Designing a minibinder against a bacterial endonuclease

The starting design is an 82-residue minibinder that rests three helices and a loop against its target, a bacterial endonuclease.

Target sequence: MSRRRKAPTGHVYLIHFQTRYRHAGHYLGFATDLEQRLDQHRAGRGARLLEVVGGAGIGWKVVRVWAGDRAFERTLKRRKKAPKRLCPICRGDTAYDDVDERGLRPPGMDGCGA

Starting design: QKKVSINITDFLKKNYGISEKSKLFRKILKSIEKELGPNYGDYFVRDGGKVYVIPPVSKYLSPKQQRDNMYDDLKLIVDENQ

Structure prediction before any mutation:
């Protein structure tokens, strides 16, 4: 049954909103190209929820990333209270301002934006 | 890229006192496979009566981040089953 597999098709990622937008405090997503997808979200061309969160002046950060596929994203979305339970900020492990997104951006991007 | 290996059997025994011979161990292992299996199902390795997981590599995840992610996920699953 178990055997060696190829790498998963992409990444699953968890975003924490600095303040809640209505009832939403998180966004859980999947991308085959994580960097490109995050660029789309930052530009307001990604998910509708992130577009309106940004339009409301609410910052957000990626707080967790998994190598995975769409099936893994669906599994995480179905778990009761999954975003809060998976989020290190909601667990009290770290503060929003202390989250370091450096692992999500290649070194050498304009040093100010790393 | 460096590979990460996490000994689930030792994690459960050392951190929770859960013996690999117990019914609780089998229950928790099934839950781990259910929750992580869609992504990690082919990465579970059984060797010498112990269970390991080798998370998939990614250019966005350092070895430390891979270990931290797995330990966080394991802790949540254990907490749900106690």
């Amino acid at each position: 049954m178990s055997r060696r597999r190829k790498a998963p098709t992409g990444h699953v990622y968890l975003i924490h909103f600095q303040t809640r937008y209505r009832h939403a405090g998180h966004y859980l997503g999947f991308a085959t190209d994580l960097e490109q997808r995050l660029d789309q979200h930052r530009a307001g061309r990604g998910a509708r929820l992130l577009e309106v969160v940004g339009g409301a002046g609410i910052g957000w950060k990626v707080v967790r990333v998994w190598a995975g596929d769409r099936a893994f994203e669906r599994t995480l979305k179905r778990r009761k209270k999954a975003p809060k339970r998976l989020c290190p900020i909601c667990r009290g492990d770290t503060a929003y301002d202390d989250v370091d997104e450096r692992g999500l951006r290649p070194p050498g991007m304009d040093g100010c934006g790393a | 890229q460096k590979k990460v290996s996490i000994n689930i059997t030792d994690f459960l025994k050392k951190n929770y006192g859960i013996s690999e011979k117990s019914k609780l161990f089998r229950k928790i292992l099934k839950s781990i496979e259910k929750e992580l299996g869609p992504n990690y199902g082919d990465y579970f390795v059984r060797d010498g009566g112990k269970v390991y997981v080798i998370p998939p590599v990614s250019k966005y995840l350092s070895p430390k981040q891979q270990r931290d992610n797995m330990y966080d996920d394991l802790k949540l699953i254990v907490d749900e089953n106690q």

The binder's fourth helix runs past target Arg64, Trp66, Arg85 and Arg91, its second reaches target Arg79, and its third lies by the target's amino terminus, Ala71 and Phe72. In the loop, binder Tyr60 nestles among target His11, Leu34, Glu35 and Leu104.

All structures here are modeled, so every effect on binding is a prediction, not a measurement. Each mutant is made from, and compared with, the best design so far, called the template. Mutations are always in the binder.

What happens on changing proline 38, which rests on target Ala71 from the third helix, to asparagine?

Prediction: The mutation is predicted to be neutral, and the template stays. Asn38 only grazes target Lys6, Asp69 and Ala71, which suggests that the proline's contact contributes little.

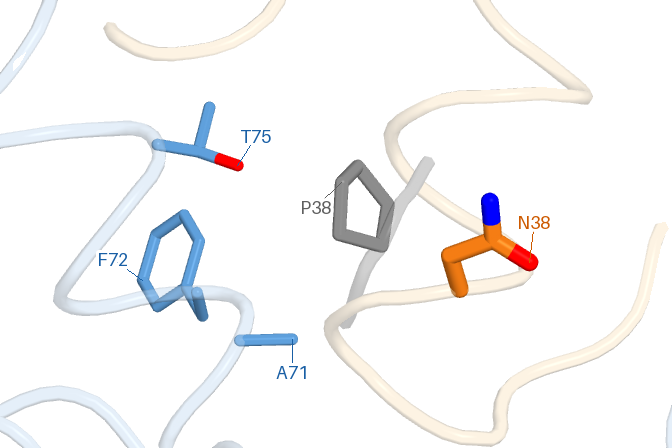
Proline 38 to asparagine near target Ala71, Phe72 and Thr75, with the old side chain gray, the new one orange and target residues blue. Dashes in these pictures mark polar contacts in a single prediction; the text follows the consensus of the predictions, so the two can differ.

Asn69, in the binder's fourth helix, hydrogen-bonds to target Arg64 and the backbone of target Val65. What does asparagine 69 to methionine do?

Prediction: Predicted affinity is far lower, and the mutant has no reliably modeled position on the target. Methionine lacks the amide that makes the side-chain hydrogen bonds, so an anchor is probably lost.

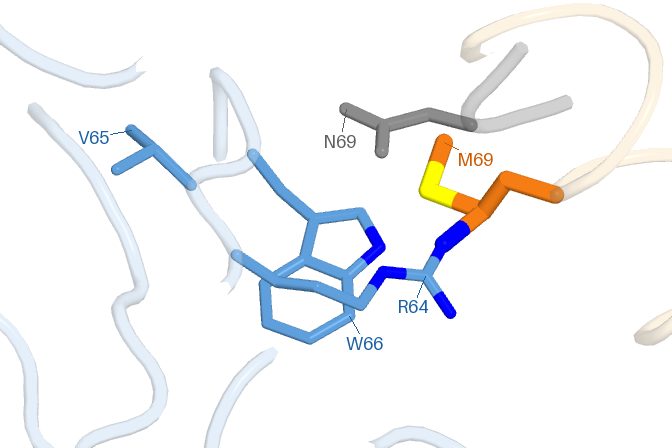
Asparagine 69 to methionine, with target Arg64, Val65 and Trp66.

Binder Asp42 forms a salt bridge with target Arg5, while binder Leu76 lies against target Arg85 and Leu86. How does aspartate 42 to serine fare with leucine 76 to proline?

Prediction: The pair is predicted to be highly deleterious, and no dependable binding arrangement emerges. Proline may disrupt the fourth helix, and serine cannot form a salt bridge, but their effects cannot be separated.

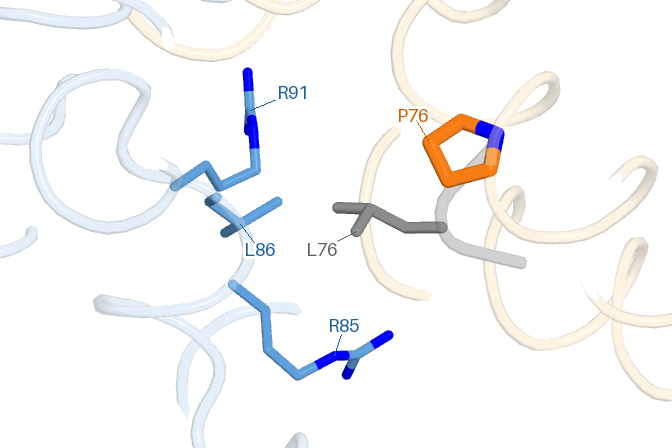
Leucine 76 to proline, laid onto the template's pose beside target Arg85, Leu86 and Arg91.

Neither Gly41 in the binder's third helix nor Asp79 in its fourth touches the target steadily. What about glycine 41 to leucine plus aspartate 79 to glutamate?

Prediction: The predicted effect is positive, and this mutant becomes the template. The longer Glu79 reaches target Arg85 for a salt bridge, and Leu41 brushes target Arg5. Binder Tyr40 also gains contact with target Trp66. Both new residues suit helices better than the old ones, so either could contribute.

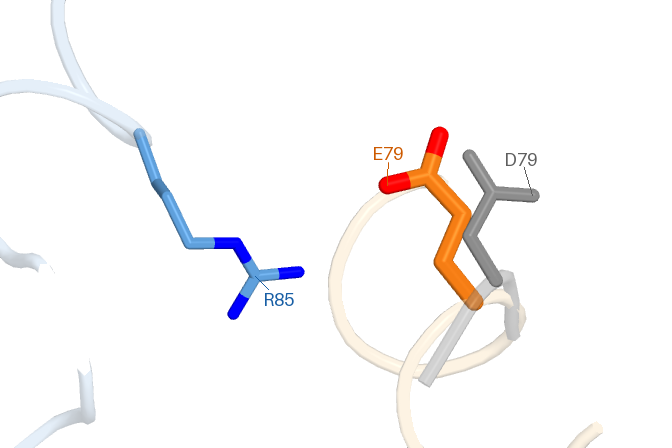
Aspartate 79 to glutamate, with target Arg85.

Ile77, in the binder's fourth helix, only skims target Arg79. What follows from isoleucine 77 to threonine?

Prediction: This is predicted to destabilize the complex greatly. Thr77 hydrogen-bonds to target Arg79, but the binder shifts, and its Leu36, Asn39 and Tyr40 lose their packing against target Phe72, Ala71 and Trp66, respectively. Isoleucine's nonpolar bulk may help keep the helices in position.

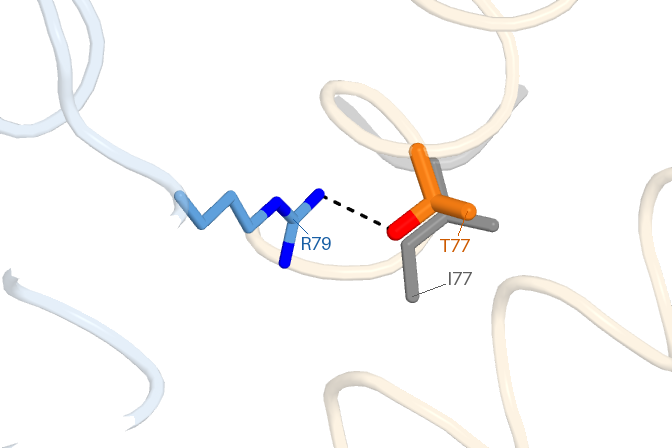
Isoleucine 77 to threonine, with target Arg79.

In this template, binder Glu35 lightly touches target Phe72, Thr75 and Arg79, and binder Leu76 leans on target Arg85 and Leu86. What comes of glutamate 35 to methionine with leucine 76 to tryptophan?

Prediction: The predicted effect is strongly negative, and the binder cannot be placed with confidence. Tryptophan may be too bulky, or the lost charge may matter; this mutant does not distinguish the two.

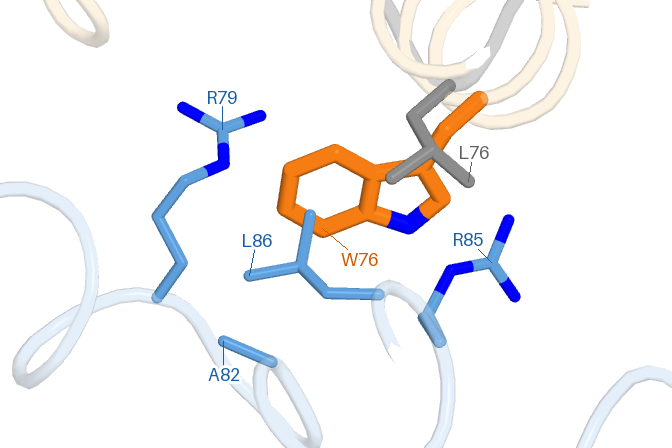
Leucine 76 to tryptophan, with target Arg79, Ala82, Arg85 and Leu86.

Asp73, in the binder's fourth helix, makes a salt bridge to target Arg64 and a hydrogen bond to target Trp66. How does aspartate 73 to leucine fare?

Prediction: Predicted affinity is much higher, and the mutation joins the template. Leu73 packs against target Phe72, while binder Asn69 settles against target Trp66 and binder Asp72 against target Arg64. This aromatic patch probably prefers a nonpolar neighbor, since a carboxylate pays to shed its water even when it finds polar partners.

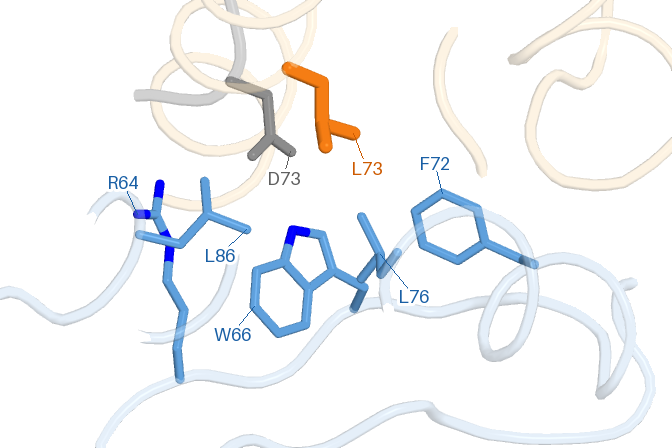
Aspartate 73 to leucine, with target Arg64, Trp66, Phe72, Leu76 and Leu86.

Binder Asn39 sits against target Ala71 and Phe72, and binder Asp68 hydrogen-bonds through its backbone to target Arg64. What do asparagine 39 to glutamine and aspartate 68 to valine do together?

Prediction: They are predicted to be harmful. The binder shifts, Gln39 has no lasting target contact, and Val68 hardly reaches target Arg64. Either loss could be responsible.

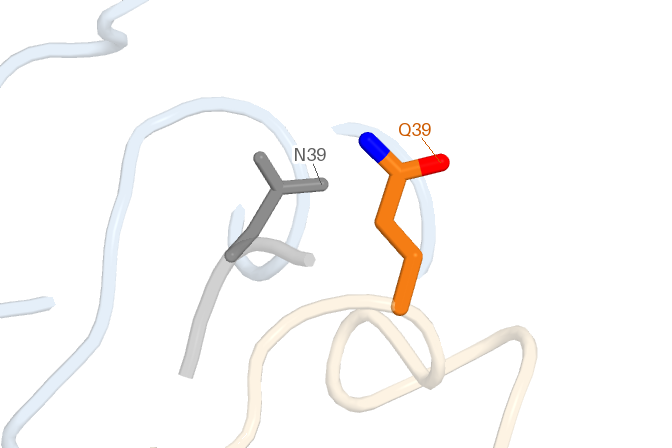
Asparagine 39 to glutamine, with the old binder laid onto the new pose and no target residue near enough to draw.

Binder Asn69 now touches target Trp66 as well as hydrogen-bonding to target Arg64 and Val65. What is the effect of asparagine 69 to tryptophan?

Prediction: The mutant's predicted affinity is much lower. Trp69 lies against target Trp66 and Phe72, but the hydrogen bonds are gone. Aromatic packing apparently cannot replace them.

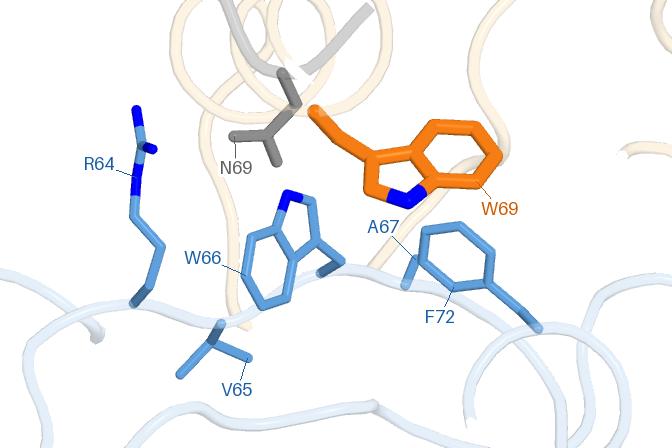
Asparagine 69 to tryptophan, with target Arg64, Val65, Trp66, Ala67 and Phe72.

Binder Asp42 just brushes target Arg3 and Arg5, while binder Asn69 holds the target strand from Arg64 to Trp66. What about aspartate 42 to alanine with asparagine 69 to tyrosine?

Prediction: The combination is predicted to be very harmful, leaving no trustworthy model of the complex. Given the other replacements at position 69, losing asparagine is the likelier cause, though alanine may contribute.

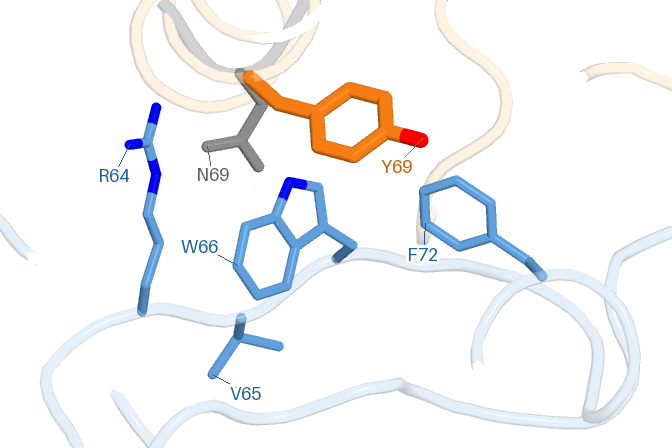
Asparagine 69 to tyrosine, laid onto the template's pose beside target Arg64, Val65, Trp66 and Phe72.

Glu35, in the binder's second helix, now forms salt bridges with target Arg78 and Arg79. What does glutamate 35 to asparagine do?

Prediction: It is predicted to destabilize the complex severely. Asn35 hydrogen-bonds to target Arg79 and, through its backbone, to target Thr75, but both salt bridges disappear. A short, neutral amide seems a poor substitute for an acid beside these arginines.

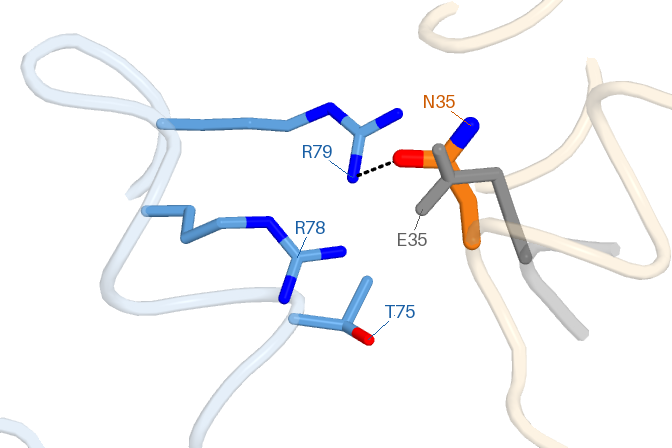
Glutamate 35 to asparagine, with target Thr75, Arg78 and Arg79.

Binder Leu73 contacts target Phe72, and binder Leu76 contacts target Arg85 and Leu86. How does leucine 73 to methionine fare with leucine 76 to glutamate?

Prediction: Predicted affinity is far lower. Glu76 finds a salt bridge with target Lys80, but the binder moves and Met73 makes no stable target contact. The new charge pair apparently does not repay the packing of the two leucines.

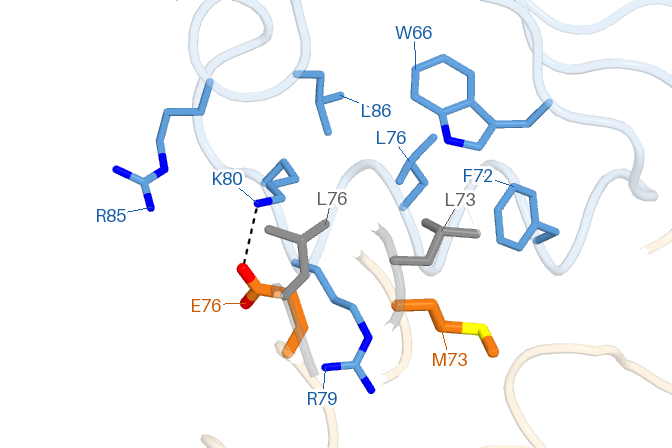
Leucine 73 to methionine and leucine 76 to glutamate, with target residues including Phe72, Lys80, Arg85 and Leu86.

Binder Asn39 rests on target Ala71 and Phe72. What follows from asparagine 39 to histidine?

Prediction: The mutation is predicted to be harmless, but it brings no clear gain and is not kept. His39 touches target Ala71 and hydrogen-bonds to target Asp69, perhaps an even trade for the contact with target Phe72.

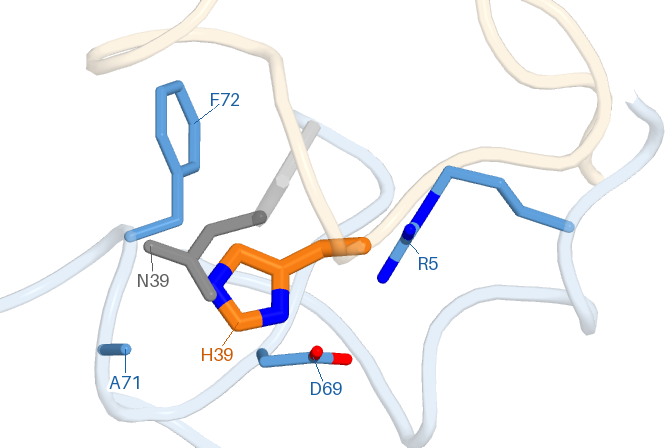
Asparagine 39 to histidine, with target Arg5, Asp69, Ala71 and Phe72.

What happens on changing asparagine 69, the partner of target Arg64, Val65 and Trp66, to isoleucine?

Prediction: A large negative effect is predicted, and the binder's placement becomes uncertain. Isoleucine is close to asparagine in size, which suggests that this site needs hydrogen bonding as well as a compact side chain.

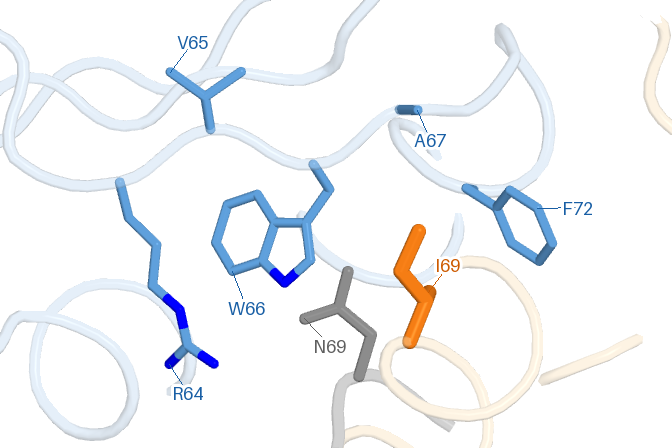
Asparagine 69 to isoleucine, with target Arg64, Val65, Trp66, Ala67 and Phe72.

Binder Glu35 pairs with target Arg78 and Arg79, and binder Ile77 grazes the latter. What comes of glutamate 35 to asparagine with isoleucine 77 to valine?

Prediction: The pair is predicted to be deleterious. Asn35 offers target Arg79 a hydrogen bond, Val77 still only grazes it, and the missing salt bridges probably explain the loss. The penalty is smaller than with Asn35 alone, for reasons the contacts leave unclear.

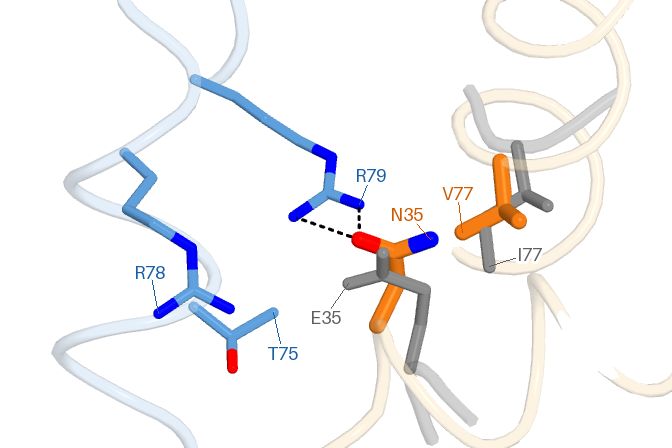
Glutamate 35 to asparagine and isoleucine 77 to valine, with target Thr75, Arg78 and Arg79.

Binder Glu80 lies against target Arg79 in a salt bridge, with binder Ile77 just touching the same arginine. What about isoleucine 77 to threonine plus glutamate 80 to asparagine?

Prediction: Predicted affinity is lower. Both new residues only skim target Arg79, Asn80 also brushes target Arg85, and binder Glu35 loses its bridge to target Arg78. Weaker charge pairing may matter, but Thr77 alone is predicted to harm an earlier template, so the role of Asn80 is uncertain.

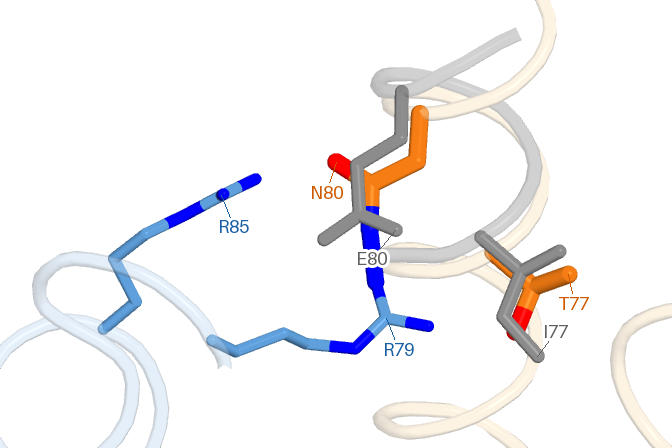
Isoleucine 77 to threonine and glutamate 80 to asparagine, with target Arg79 and Arg85.

What is the effect of changing glutamate 35, salt-bridged to target Arg78 and Arg79, to glutamine?

Prediction: The predicted effect is negative. Gln35 rests on target Thr75 and hydrogen-bonds to target Arg79. Because glutamine keeps glutamate's length, the result points to the charge itself as valuable.

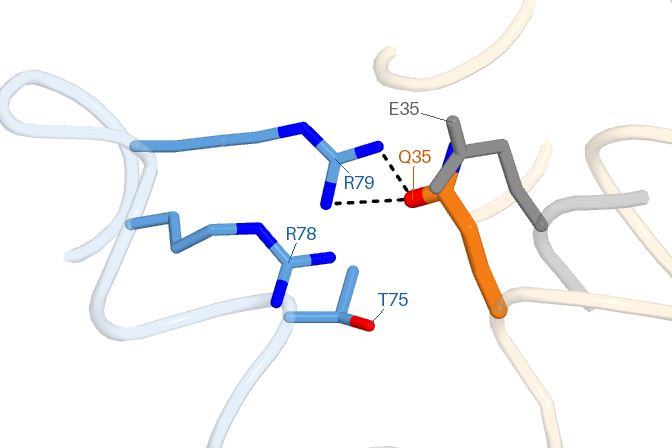
Glutamate 35 to glutamine, with target Thr75, Arg78 and Arg79.

Leu61, in the binder's loop, sits against target Val65. How does leucine 61 to tyrosine fare?

Prediction: This is predicted to be strongly deleterious. Tyr61 touches target Val65 and Trp66 and hydrogen-bonds to the backbone of target Ala67, while binder Tyr60 loses contact with target Arg105. The contacts do not readily explain so large a penalty; the ring may crowd the loop.

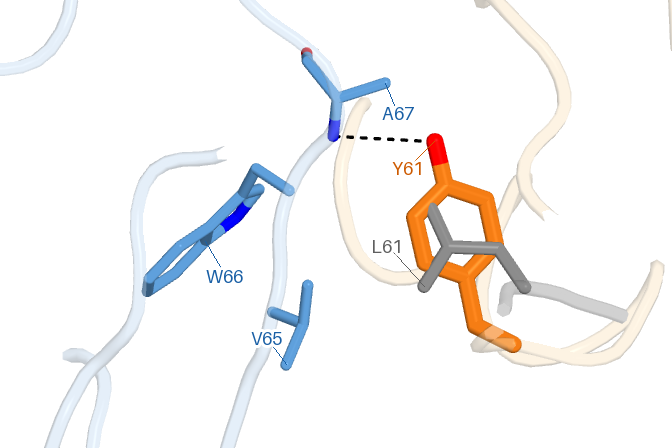
Leucine 61 to tyrosine, with target Val65, Trp66 and Ala67.

Binder Asp42 lightly touches target Arg3 and Arg5, and binder Leu61 meets target Val65. What do aspartate 42 to asparagine and leucine 61 to valine do together?

Prediction: They are predicted to stabilize the complex, and both are kept. Val61 fits against target Val65 and Trp66, while Asn42 has no consistent target contact. The binder shifts, so that its Tyr60 hydrogen-bonds to target Glu35 and its Leu73 reaches target Thr75. The smaller valine may let the loop sit more snugly, but neither mutation is tested alone.

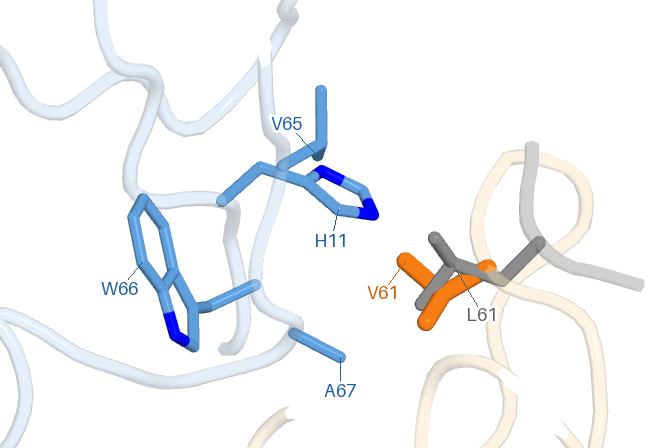
Leucine 61 to valine, with target His11, Val65, Trp66 and Ala67.

The best design overall combines glycine 41 to leucine, aspartate 42 to asparagine, leucine 61 to valine, aspartate 73 to leucine and aspartate 79 to glutamate. Its predicted affinity is far higher than the starting design's, and its interface is modeled with confidence.

Final design: QKKVSINITDFLKKNYGISEKSKLFRKILKSIEKELGPNYLNYFVRDGGKVYVIPPVSKYVSPKQQRDNMYDLLKLIVEENQ

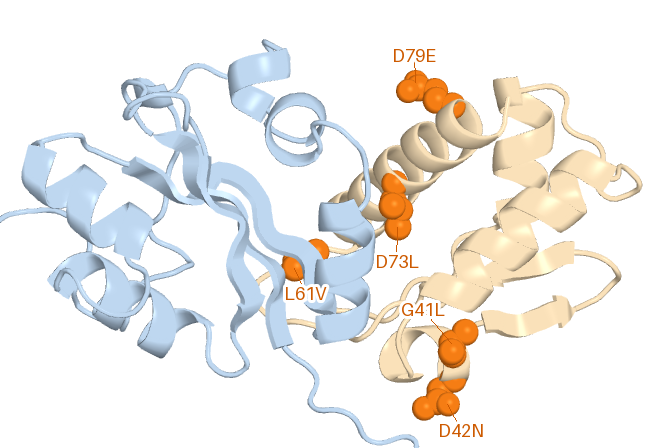
The whole final complex, with the target pale blue, the binder pale orange and side chains that differ from the start as orange spheres.

What does this target want from a binder?

The predictions favor a polar anchor beside nonpolar packing on the fourth helix. Binder Asn69 supplies the anchor, a small amide that hydrogen-bonds to target Arg64 and the backbone of target Val65. Leucine at binder position 73 covers target Phe72 and is the only gain traced to a single mutation. Binder Ile77 is favored over threonine, and binder Leu76 appears worth keeping, though it is changed only in pairs.

Around this center, the predictions favor acids facing the target's arginines, most clearly binder Glu35 near target Arg78 and Arg79. In the final model, binder Asp72 also pairs with target Arg64 and Arg91, binder Glu79 with target Arg85, and binder Glu80 with target Arg79. In the binder's loop, Tyr60 packs broadly but is never varied, and position 61 seems to suit a compact aliphatic residue. Binder positions 38 and 39 tolerate some change.

The predictions disfavor nonpolar or aromatic residues at binder position 69, neutral ones at 35, tyrosine at 61 and, less certainly, proline, tryptophan or glutamate at 76. A new hydrogen bond or salt bridge does not by itself raise predicted affinity, especially when established packing or charge pairs are lost with it.